Q: The target is a NIPSNAP protein from Bradyrhizobium: MPAVVMQFVSHPRPGSDLATVLQLAKDGAALWRKHGADVSYWSVIGGEVGNYAFVARFDSVEAYGRTLASLGADPAFVEFQAKRLKAGQSDWVRSNVSIQVDL

The starting nanobody, numbered sequentially along its chain, is: QVQLQESGGGLVQPGGSLRLSCAASGFTLSDSTMSWVRQAPGEGREWVSTIFSSSDFTYYADSVEGRFTIARDNVKNTLYLLMDSLKSDDTAVYYCARYGFDSDEPLGGYWGQGTQVTVSS

The two are predicted to dock like this:
């Protein structure tokens, strides 16, 4: 099965607090890692400068499916989403799910 | 707004077949990666199958590969799970799931309410 990458791109709103933005990203990363995701967080420094990318990588489509099924059933995930939305720190720019193409 | 509604579950004998449906509204199903997951009593949710939007490539858990087929009908905006050679271990509530994220999205995607499949003699 091919590897899968999920990307969640956001942009901090004017007047947002970067420390809060980073703490929410840390909290999200911990939750996704709890369910088996390989998470990294990126600051865009060329092109769409100012965006941040939350990236989850999976070694296979099965690993991707297992993590999403497990995460969707976790009450802590519902709580985290409510917290993130209430904090209002960033605008969601786009989300992508990609599969690996062999070269 | 995104809505998913599963149907087609029921009681079936071992070796039997069922077709599950997931009616989608509020989005174009062919633009999304769609999955089936299941939850047996007292268990966590188990991934079953995924179909990717752009390639229509399909992937299956080892426990169902060769017996189940994920498919979609873009005209009806409906996802299907065709289940053959059913076993007692397939007894579960089956959910369809959509993974896509917009300004009001849950990070884990959208889920239907589920349809019960019971395999018993």
């Amino acid at each position: 099965m091919p590897a899968v990458v999920m990307q969640f791109v956001s942009h901090p709103r004017p007047g947002s607090d970067l420390a809060t933005v980073l703490q929410l990203a840390k909290d999200g990363a911990a939750l996704w890692r709890k369910h088996g995701a390989d998470v990294s967080y990126w600051s865009v420094i060329g092109g769409e400068v100012g965006n941040y990318a939350f990236v989850a990588r999976f070694d296979s489509v099965e690993a991707y499916g297992r993590t999403l099924a497990s995460l969707g059933a976790d009450p802590a995930f519902v709580e985290f989403q409510a917290k993130r939305l209430k904090a209002g720190q960033s605008d969601w720019v786009r989300s992508n799910v990609s599969i690996q193409v062999d070269l | 707004q995104v809505q998913l509604q599963e149907s087609g579950g029921g009681l079936v004998q071992p070796g039997g077949s069922l077709r599950l449906s997931c009616a989608a509204s509020g989005f174009t199903l062919s633009d999304s990666t769609m999955s089936w997951v299941r939850q047996a009593p007292g268990e966590g949710r188990e991934w079953v199958s995924t179909i990717f939007s752009s390639s229509d490539f399909t992937y299956y858990a080892d426990s169902v590969e060769g017996r189940f087929t994920i498919a979609r009908d873009n005209v009806k905006n409906t996802l299907y799970l065709l289940m053959d050679s059913l076993k007692s271990d397939d007894t579960a509530v089956y959910y369809c799931a959509r993974y896509g994220f917009d300004s009001d999205e849950p990070l884990g995607g959208y889920w239907g309410q589920g349809t019960q499949v019971t395999v018993s003699s």

A: Every structure and binding outcome here comes from computation, not from experiment.

Q: Would swapping the starting binder for a T50N, L107N variant improve our hit?

A: No, it is a predicted setback. Binder T50, in CDR2, only grazes target V61 and Y64, but L107, in CDR3, rests against target F8, W32 and F77 and makes a backbone hydrogen bond to Q81. The variant has no reliable placement. Polar asparagine probably suits that aromatic patch poorly, though neither substitution is tested alone.

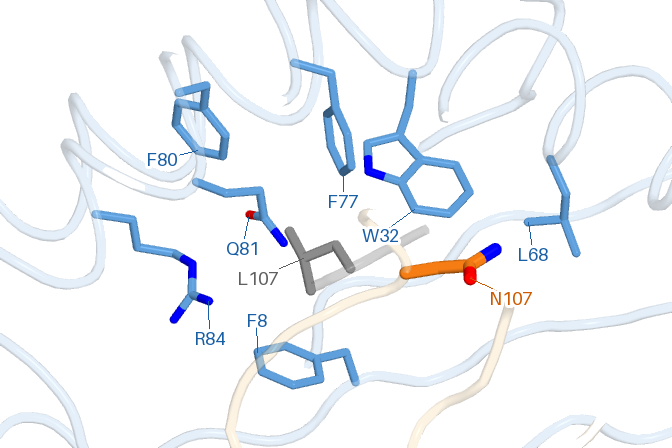
L107N is shown with target F8, W32, F77 and Q81, the old side chain in gray, the new in orange and target residues in blue. The close-ups each come from a single predicted structure, whose polar contacts are dashed; the text follows the consensus of the predictions, so the two can differ.

Q: Do F101L and L107V, both in CDR3, leave affinity intact?

A: Yes, predicted affinity is about the same, so the starting design remains the incumbent. Binder position 101 trades a backbone hydrogen bond to target S95 for packing against strand residues M6, F8, S95, N96 and V97. The shorter valine at 107 keeps target F77 and finds L71, but loses F8, W32 and the Q81 bond. Gains and losses may cancel.

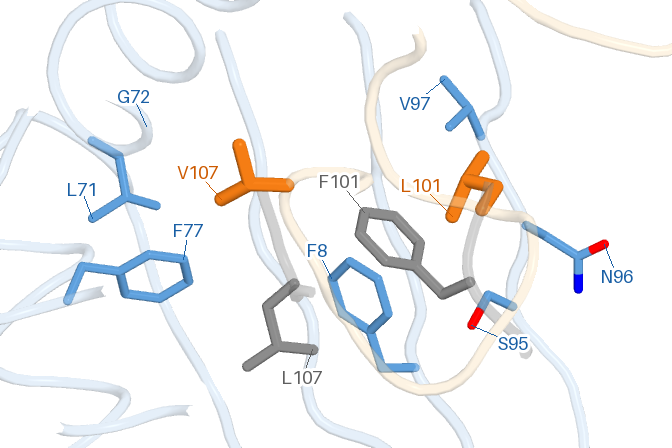
F101L and L107V are shown with target F8, L71, F77, S95 and V97.

Q: Does Y99F disrupt association with the target?

A: No, association is predicted to improve, and Y99F is carried forward. Either ring at this CDR3 position lies against target L68, and binder F52 gains contact with target V97. Only a hydroxyl is removed, which suggests that this spot beside the target's helix prefers a nonpolar ring.

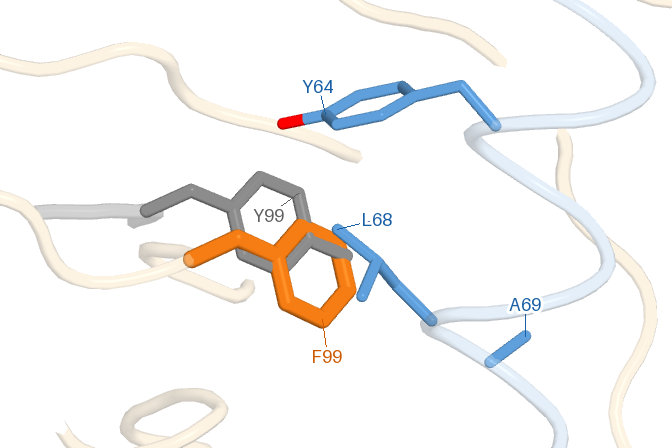
Y99F is shown with target Y64, L68 and A69.

Q: Would adding F52L, F101Y, D104F and G108A improve on the incumbent?

A: No, the prediction is a large setback. In the incumbent, CDR2's F52 meets target V61, V97 and I99, while binder F101 covers target M6, F8, S95 and V97. Binder D104 has no stable partner, and G108 skims target F77 and Q81. The variant cannot be placed with confidence, so its contacts cannot identify a culprit.

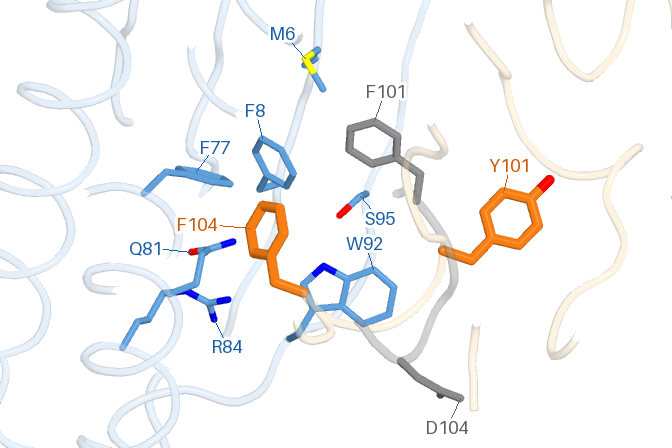
D104F and F101Y are laid onto the earlier design's pose, with target M6, F8, R84, W92 and S95.

Q: Is affinity preserved with L29V, F99Y, S103T and G108M?

A: No, predicted affinity drops. Binder position 29, in CDR1, stays off the interface, 99 keeps target L68, and 103 still brushes target W92. Methionine at 108 loses glycine's faint contact with target F77 and Q81. Binder Y59 replaces F57 against target I99, and binder D104 reaches target W92. Restoring the hydroxyl at 99 undoes an earlier gain and probably contributes.

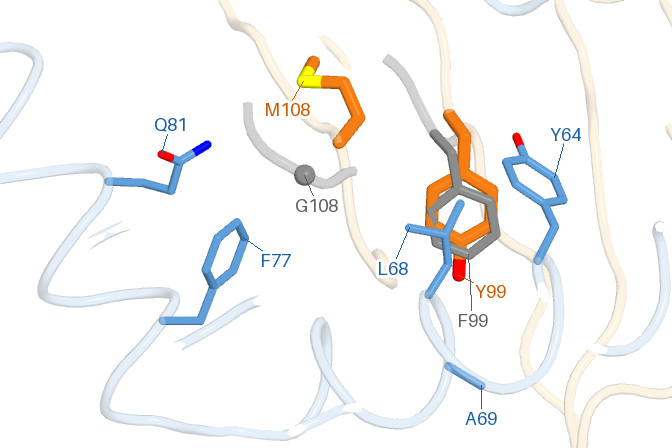
F99Y and G108M are shown with target Y64, L68, F77 and Q81.

Q: Do T50H, Y59E, F101Y and G108V disrupt association?

A: Yes, predicted association suffers badly, and no dependable pose emerges. Binder T50, near target Y64, and G108, near target F77 and Q81, both grow bulkier. CDR2's Y59, which lies against target P2 and V61, becomes charged. F101Y appears in a second large loss, so its hydroxyl may suit the target's strands poorly, but it is not isolated.

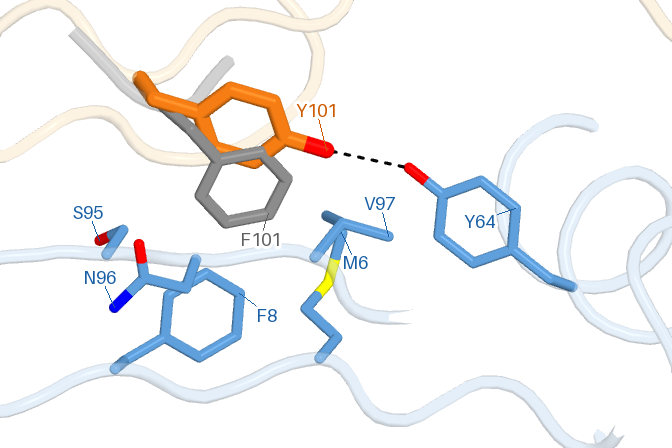
F101Y is shown with target M6, F8, S95 and V97.

Q: Would D104P alone give us a better hit?

A: No, it is a computed setback. Where aspartate has no lasting contact, proline gains a backbone hydrogen bond to target R84. However, binder F52 loses target V97, and binder P106 loses target W92. Proline restricts the backbone and may bend this version of CDR3 at the expense of packing elsewhere.

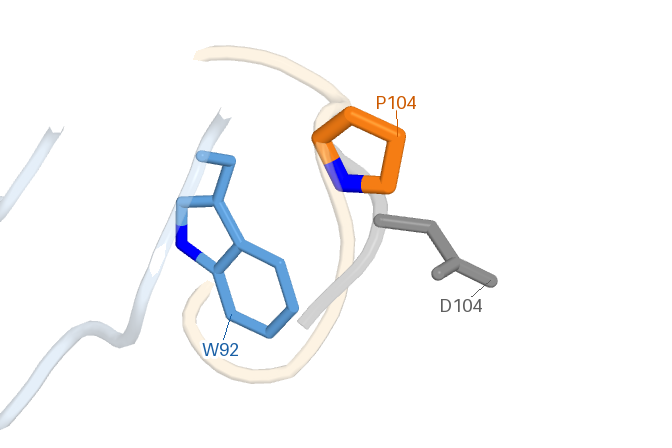
D104P is shown with target W92, the old binder laid onto the new pose.

Q: Do T33E, S55G, F57L and G109A leave affinity unchanged?

A: No, predicted affinity rises sharply, and all four enter the incumbent. In CDR1, T33 hardly reaches target Y64, whereas the longer glutamate lies against it and forms a hydrogen bond. CDR3's A109 settles on target G72, where glycine had only grazed F77, and framework W111 gains a hydrogen bond to that G72's backbone.

In CDR2, position 55 stays out of contact and 57 gives up target I99. Binder F52 also loses target V97 and I99, and binder W47 loses target V61. The gains at the target's helix plausibly outweigh these losses, though no single substitution can take the credit.

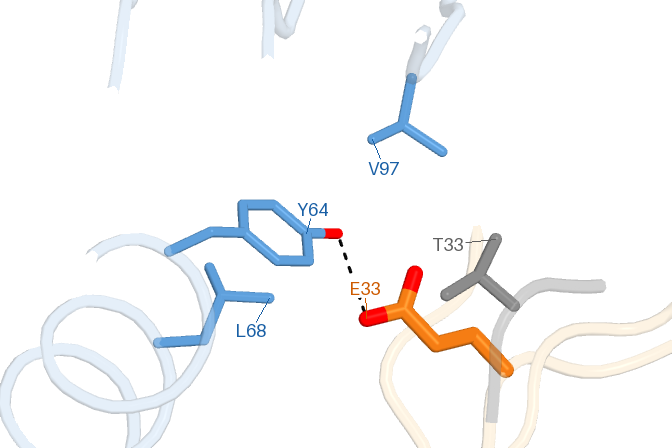
T33E is shown with target Y64, L68 and V97.

Q: Do Y59F, F99M and D102L interfere with association?

A: Yes, modelled association weakens. Binder position 59 keeps target V61 but trades P2 for I99, and methionine at 99 still meets target L68. Binder 102 moves from skimming target W92 to packing against S95 and V97, and binder P106 gains target L85. Meanwhile, binder F101 loses target M6 and F8, and binder F52 loses target V61. The new leucine may displace its aromatic neighbor.

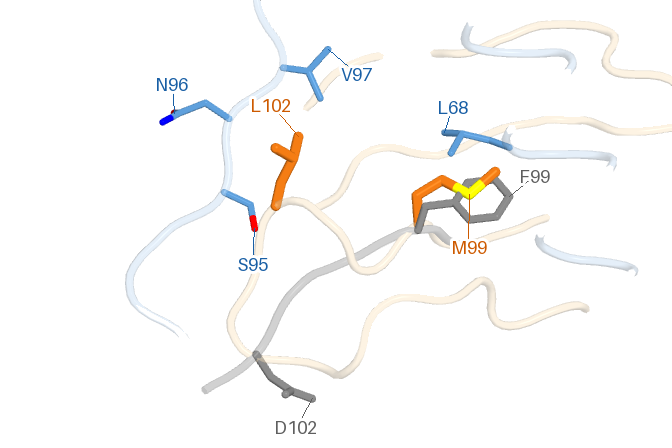
D102L and F99M are shown with target L68, S95 and V97, the old binder laid onto the new pose.

Q: Would a variant with E33L, S103Q and P106Q beat the incumbent?

A: No, it is predicted to be far worse. Leucine at 33 still touches target Y64, but its side chain cannot hydrogen bond. The two CDR3 glutamines find no steady partners, giving up serine's light touch on target W92 and proline's packing against target F8. Binder F52 loses target Y64, and binder W111 its bond to target G72. Several losses probably add up.

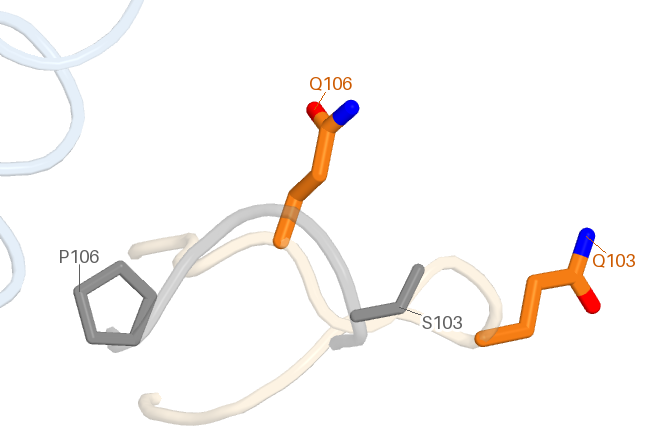
P106Q and S103Q are shown, with no target residue near enough to be drawn.

Q: Does affinity hold with E33R, Y59N, S103Y and D104N?

A: No, predicted affinity falls steeply, with no trustworthy pose to inspect. Arginine reverses the charge of the residue bonded to target Y64, and Y59N removes the ring covering target P2 and V61. These seem likelier causes than binder positions 103 and 104, which have little or no contact in the incumbent.

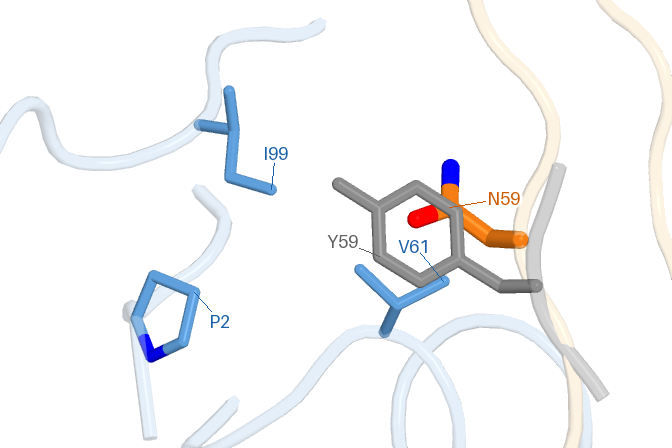
Y59N is shown with target P2, V61 and I99.

Q: Do P106G and G108Q, in CDR3, disrupt association?

A: No, they are predicted to promote it, and both are kept. Glycine trades proline's packing against target F8 for light contact with F8, Q81 and R84, while position 108, previously out of contact, just reaches target Q81. Elsewhere, binder F101 and D104 gain backbone hydrogen bonds to target S95 and R84, respectively, and binder W47 regains target V61. A more flexible loop may seat its backbone better.

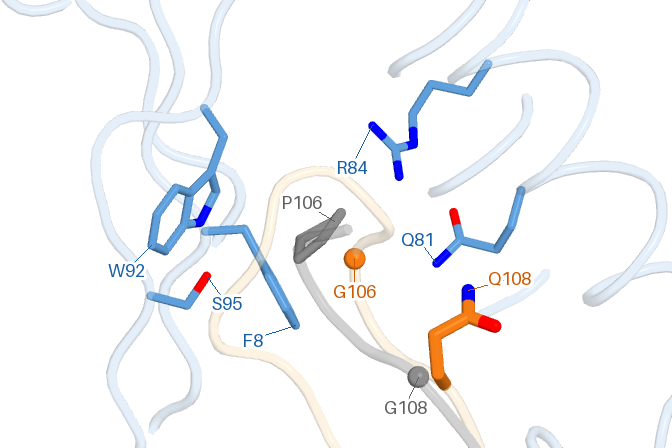
P106G and G108Q are shown with target F8, Q81, R84 and S95.

Q: Would S54A with S103T improve our hit?

A: No, it is a lateral change in the predictions, so the incumbent stays. CDR2 position 54 has no steady contact with either side chain, and threonine at 103 brushes target W92 just as serine does.

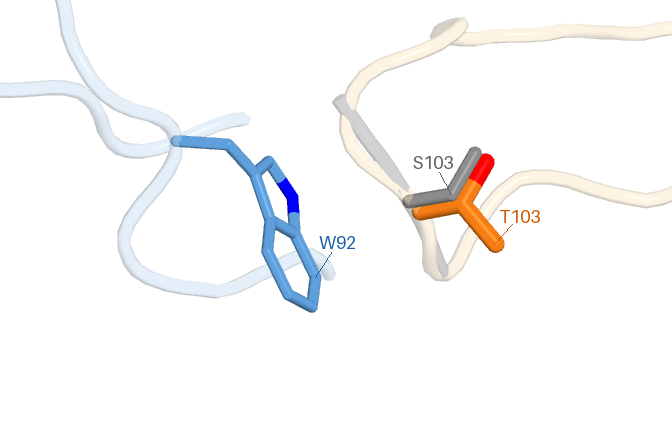
S103T is shown with target W92.

Q: Does S103T by itself leave affinity intact?

A: Yes, computed affinity is essentially unchanged, and the incumbent stands. Contact with target W92 remains marginal, so the extra methyl group appears to add little.

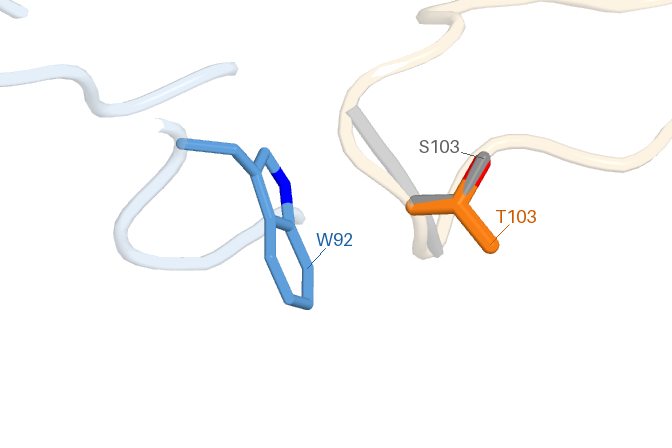
S103T is shown beside target W92.

Q: Do E33F and S103V disrupt association?

A: Yes, severe disruption is predicted. Phenylalanine at 33 meets target V97, giving up the packing and hydrogen bond with Y64. Valine at 103 sits more fully against target W92, but binder D104 loses that contact, and the backbone bonds to target S95 and R84 disappear. Each replacement of binder E33 accompanies a large loss, suggesting that its bond matters, although other substitutions always come with it.

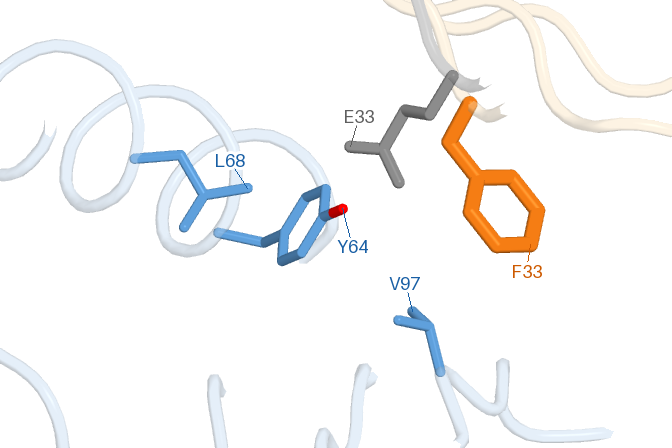
E33F is shown with target Y64, L68 and V97.

Q: Would G100A, S103T and D104P, all in CDR3, improve on the incumbent?

A: Yes, an improvement is predicted, and all three are carried forward. Binder position 100 remains out of contact and 103 still grazes target W92. Proline at 104 keeps aspartate's packing against W92 but loses the bond to target R84. These contacts do not explain the gain. Since D104P alone is a setback in the earlier loop, its effect may depend on neighbors such as G106, or A100 may compensate for it.

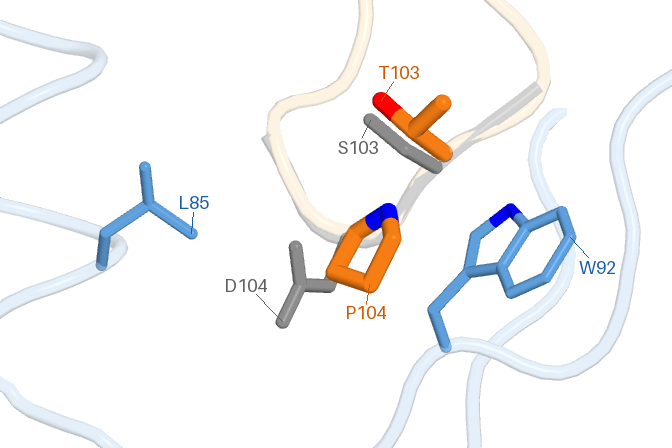
D104P and S103T are shown with target L85 and W92.

Q: Do F99N and D102N leave affinity intact?

A: No, affinity is expected to drop. Binder N99 still touches target L68, N102 turns a light touch on target W92 into packing, and binder T103 gains a backbone hydrogen bond to that tryptophan. Binder Y59 shifts from target M1 and P2 to I99. A small amide is probably a poorer partner for leucine than a phenyl ring, though D102N may share the blame.

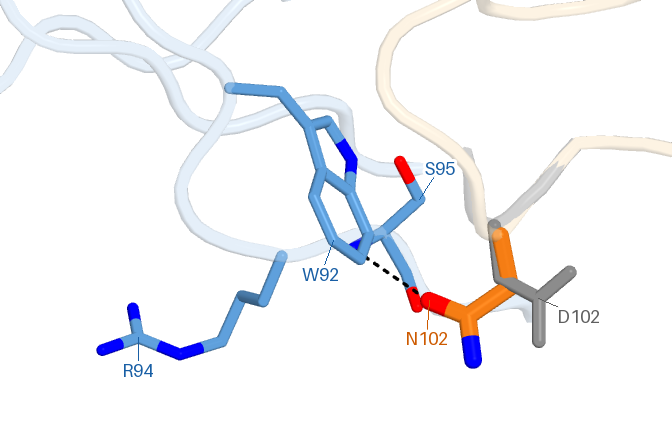
D102N is shown with target W92, R94 and S95.

Q: Does T103H disrupt association?

A: No, predicted association is about the same, and threonine stays. Histidine also only skims target W92, suggesting a position at the rim with room for different side chains.

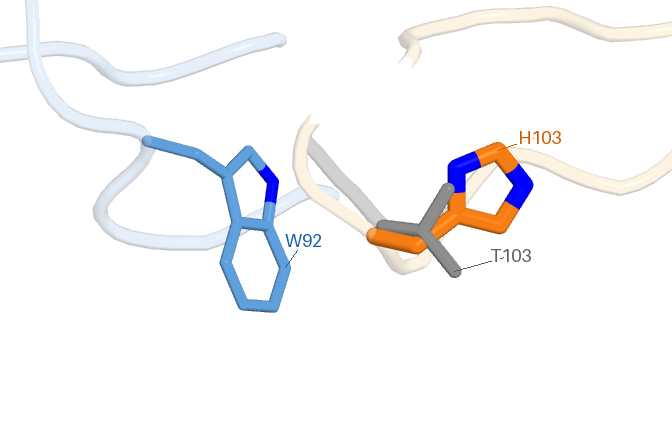
T103H is shown with target W92.

Q: Which design comes out best overall?

A: The one carrying T33E, S55G, F57L, Y99F, G100A, S103T, D104P, P106G, G108Q and G109A. It has a confidently modelled interface and is predicted to bind far better than the start: QVQLQESGGGLVQPGGSLRLSCAASGFTLSDSEMSWVRQAPGEGREWVSTIFSSGDLTYYADSVEGRFTIARDNVKNTLYLLMDSLKSDDTAVYYCARFAFDTPEGLQAYWGQGTQVTVSS

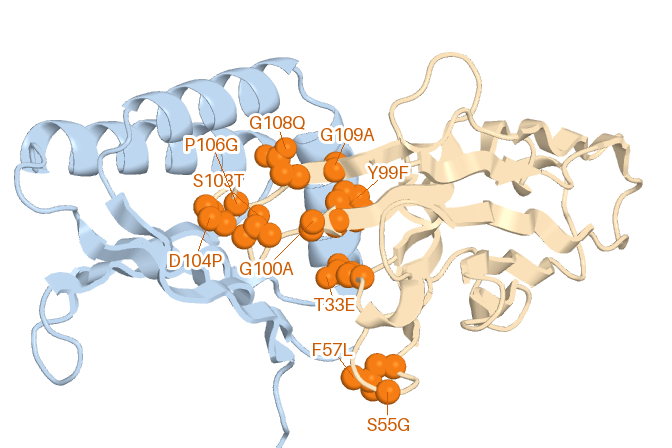
The whole final complex is shown with the target pale blue, the binder pale orange and side chains that differ from the start as orange spheres.

Q: What does this target want from a binder?

A: The predictions favor broad nonpolar packing with a few well-placed hydrogen bonds. Along the target's helix, that means glutamate at binder 33 for target Y64, phenylalanine at 99 for target L68, and alanine at 109 for target G72. Of these, only the phenylalanine's benefit is isolated. Binder V37, W47, F52, Y59 and W111 extend the packing from target V61 to G72.

In CDR3, the favored design lays F101 across the target's strands and L107 against target W32, L68 and F77. Binder P104 meets target W92, and backbone hydrogen bonds link binder F101, E105 and L107 to target S95, Q81 and R84. Loop shape seems to matter, so proline and glycine need judging in context, while 103 accepts serine, threonine or histidine.

The predictions argue against replacing binder E33 or adding polarity at 59, 99, 101 or 107, though most of that evidence comes from combined substitutions. They also discourage accepting a new contact without checking what it displaces.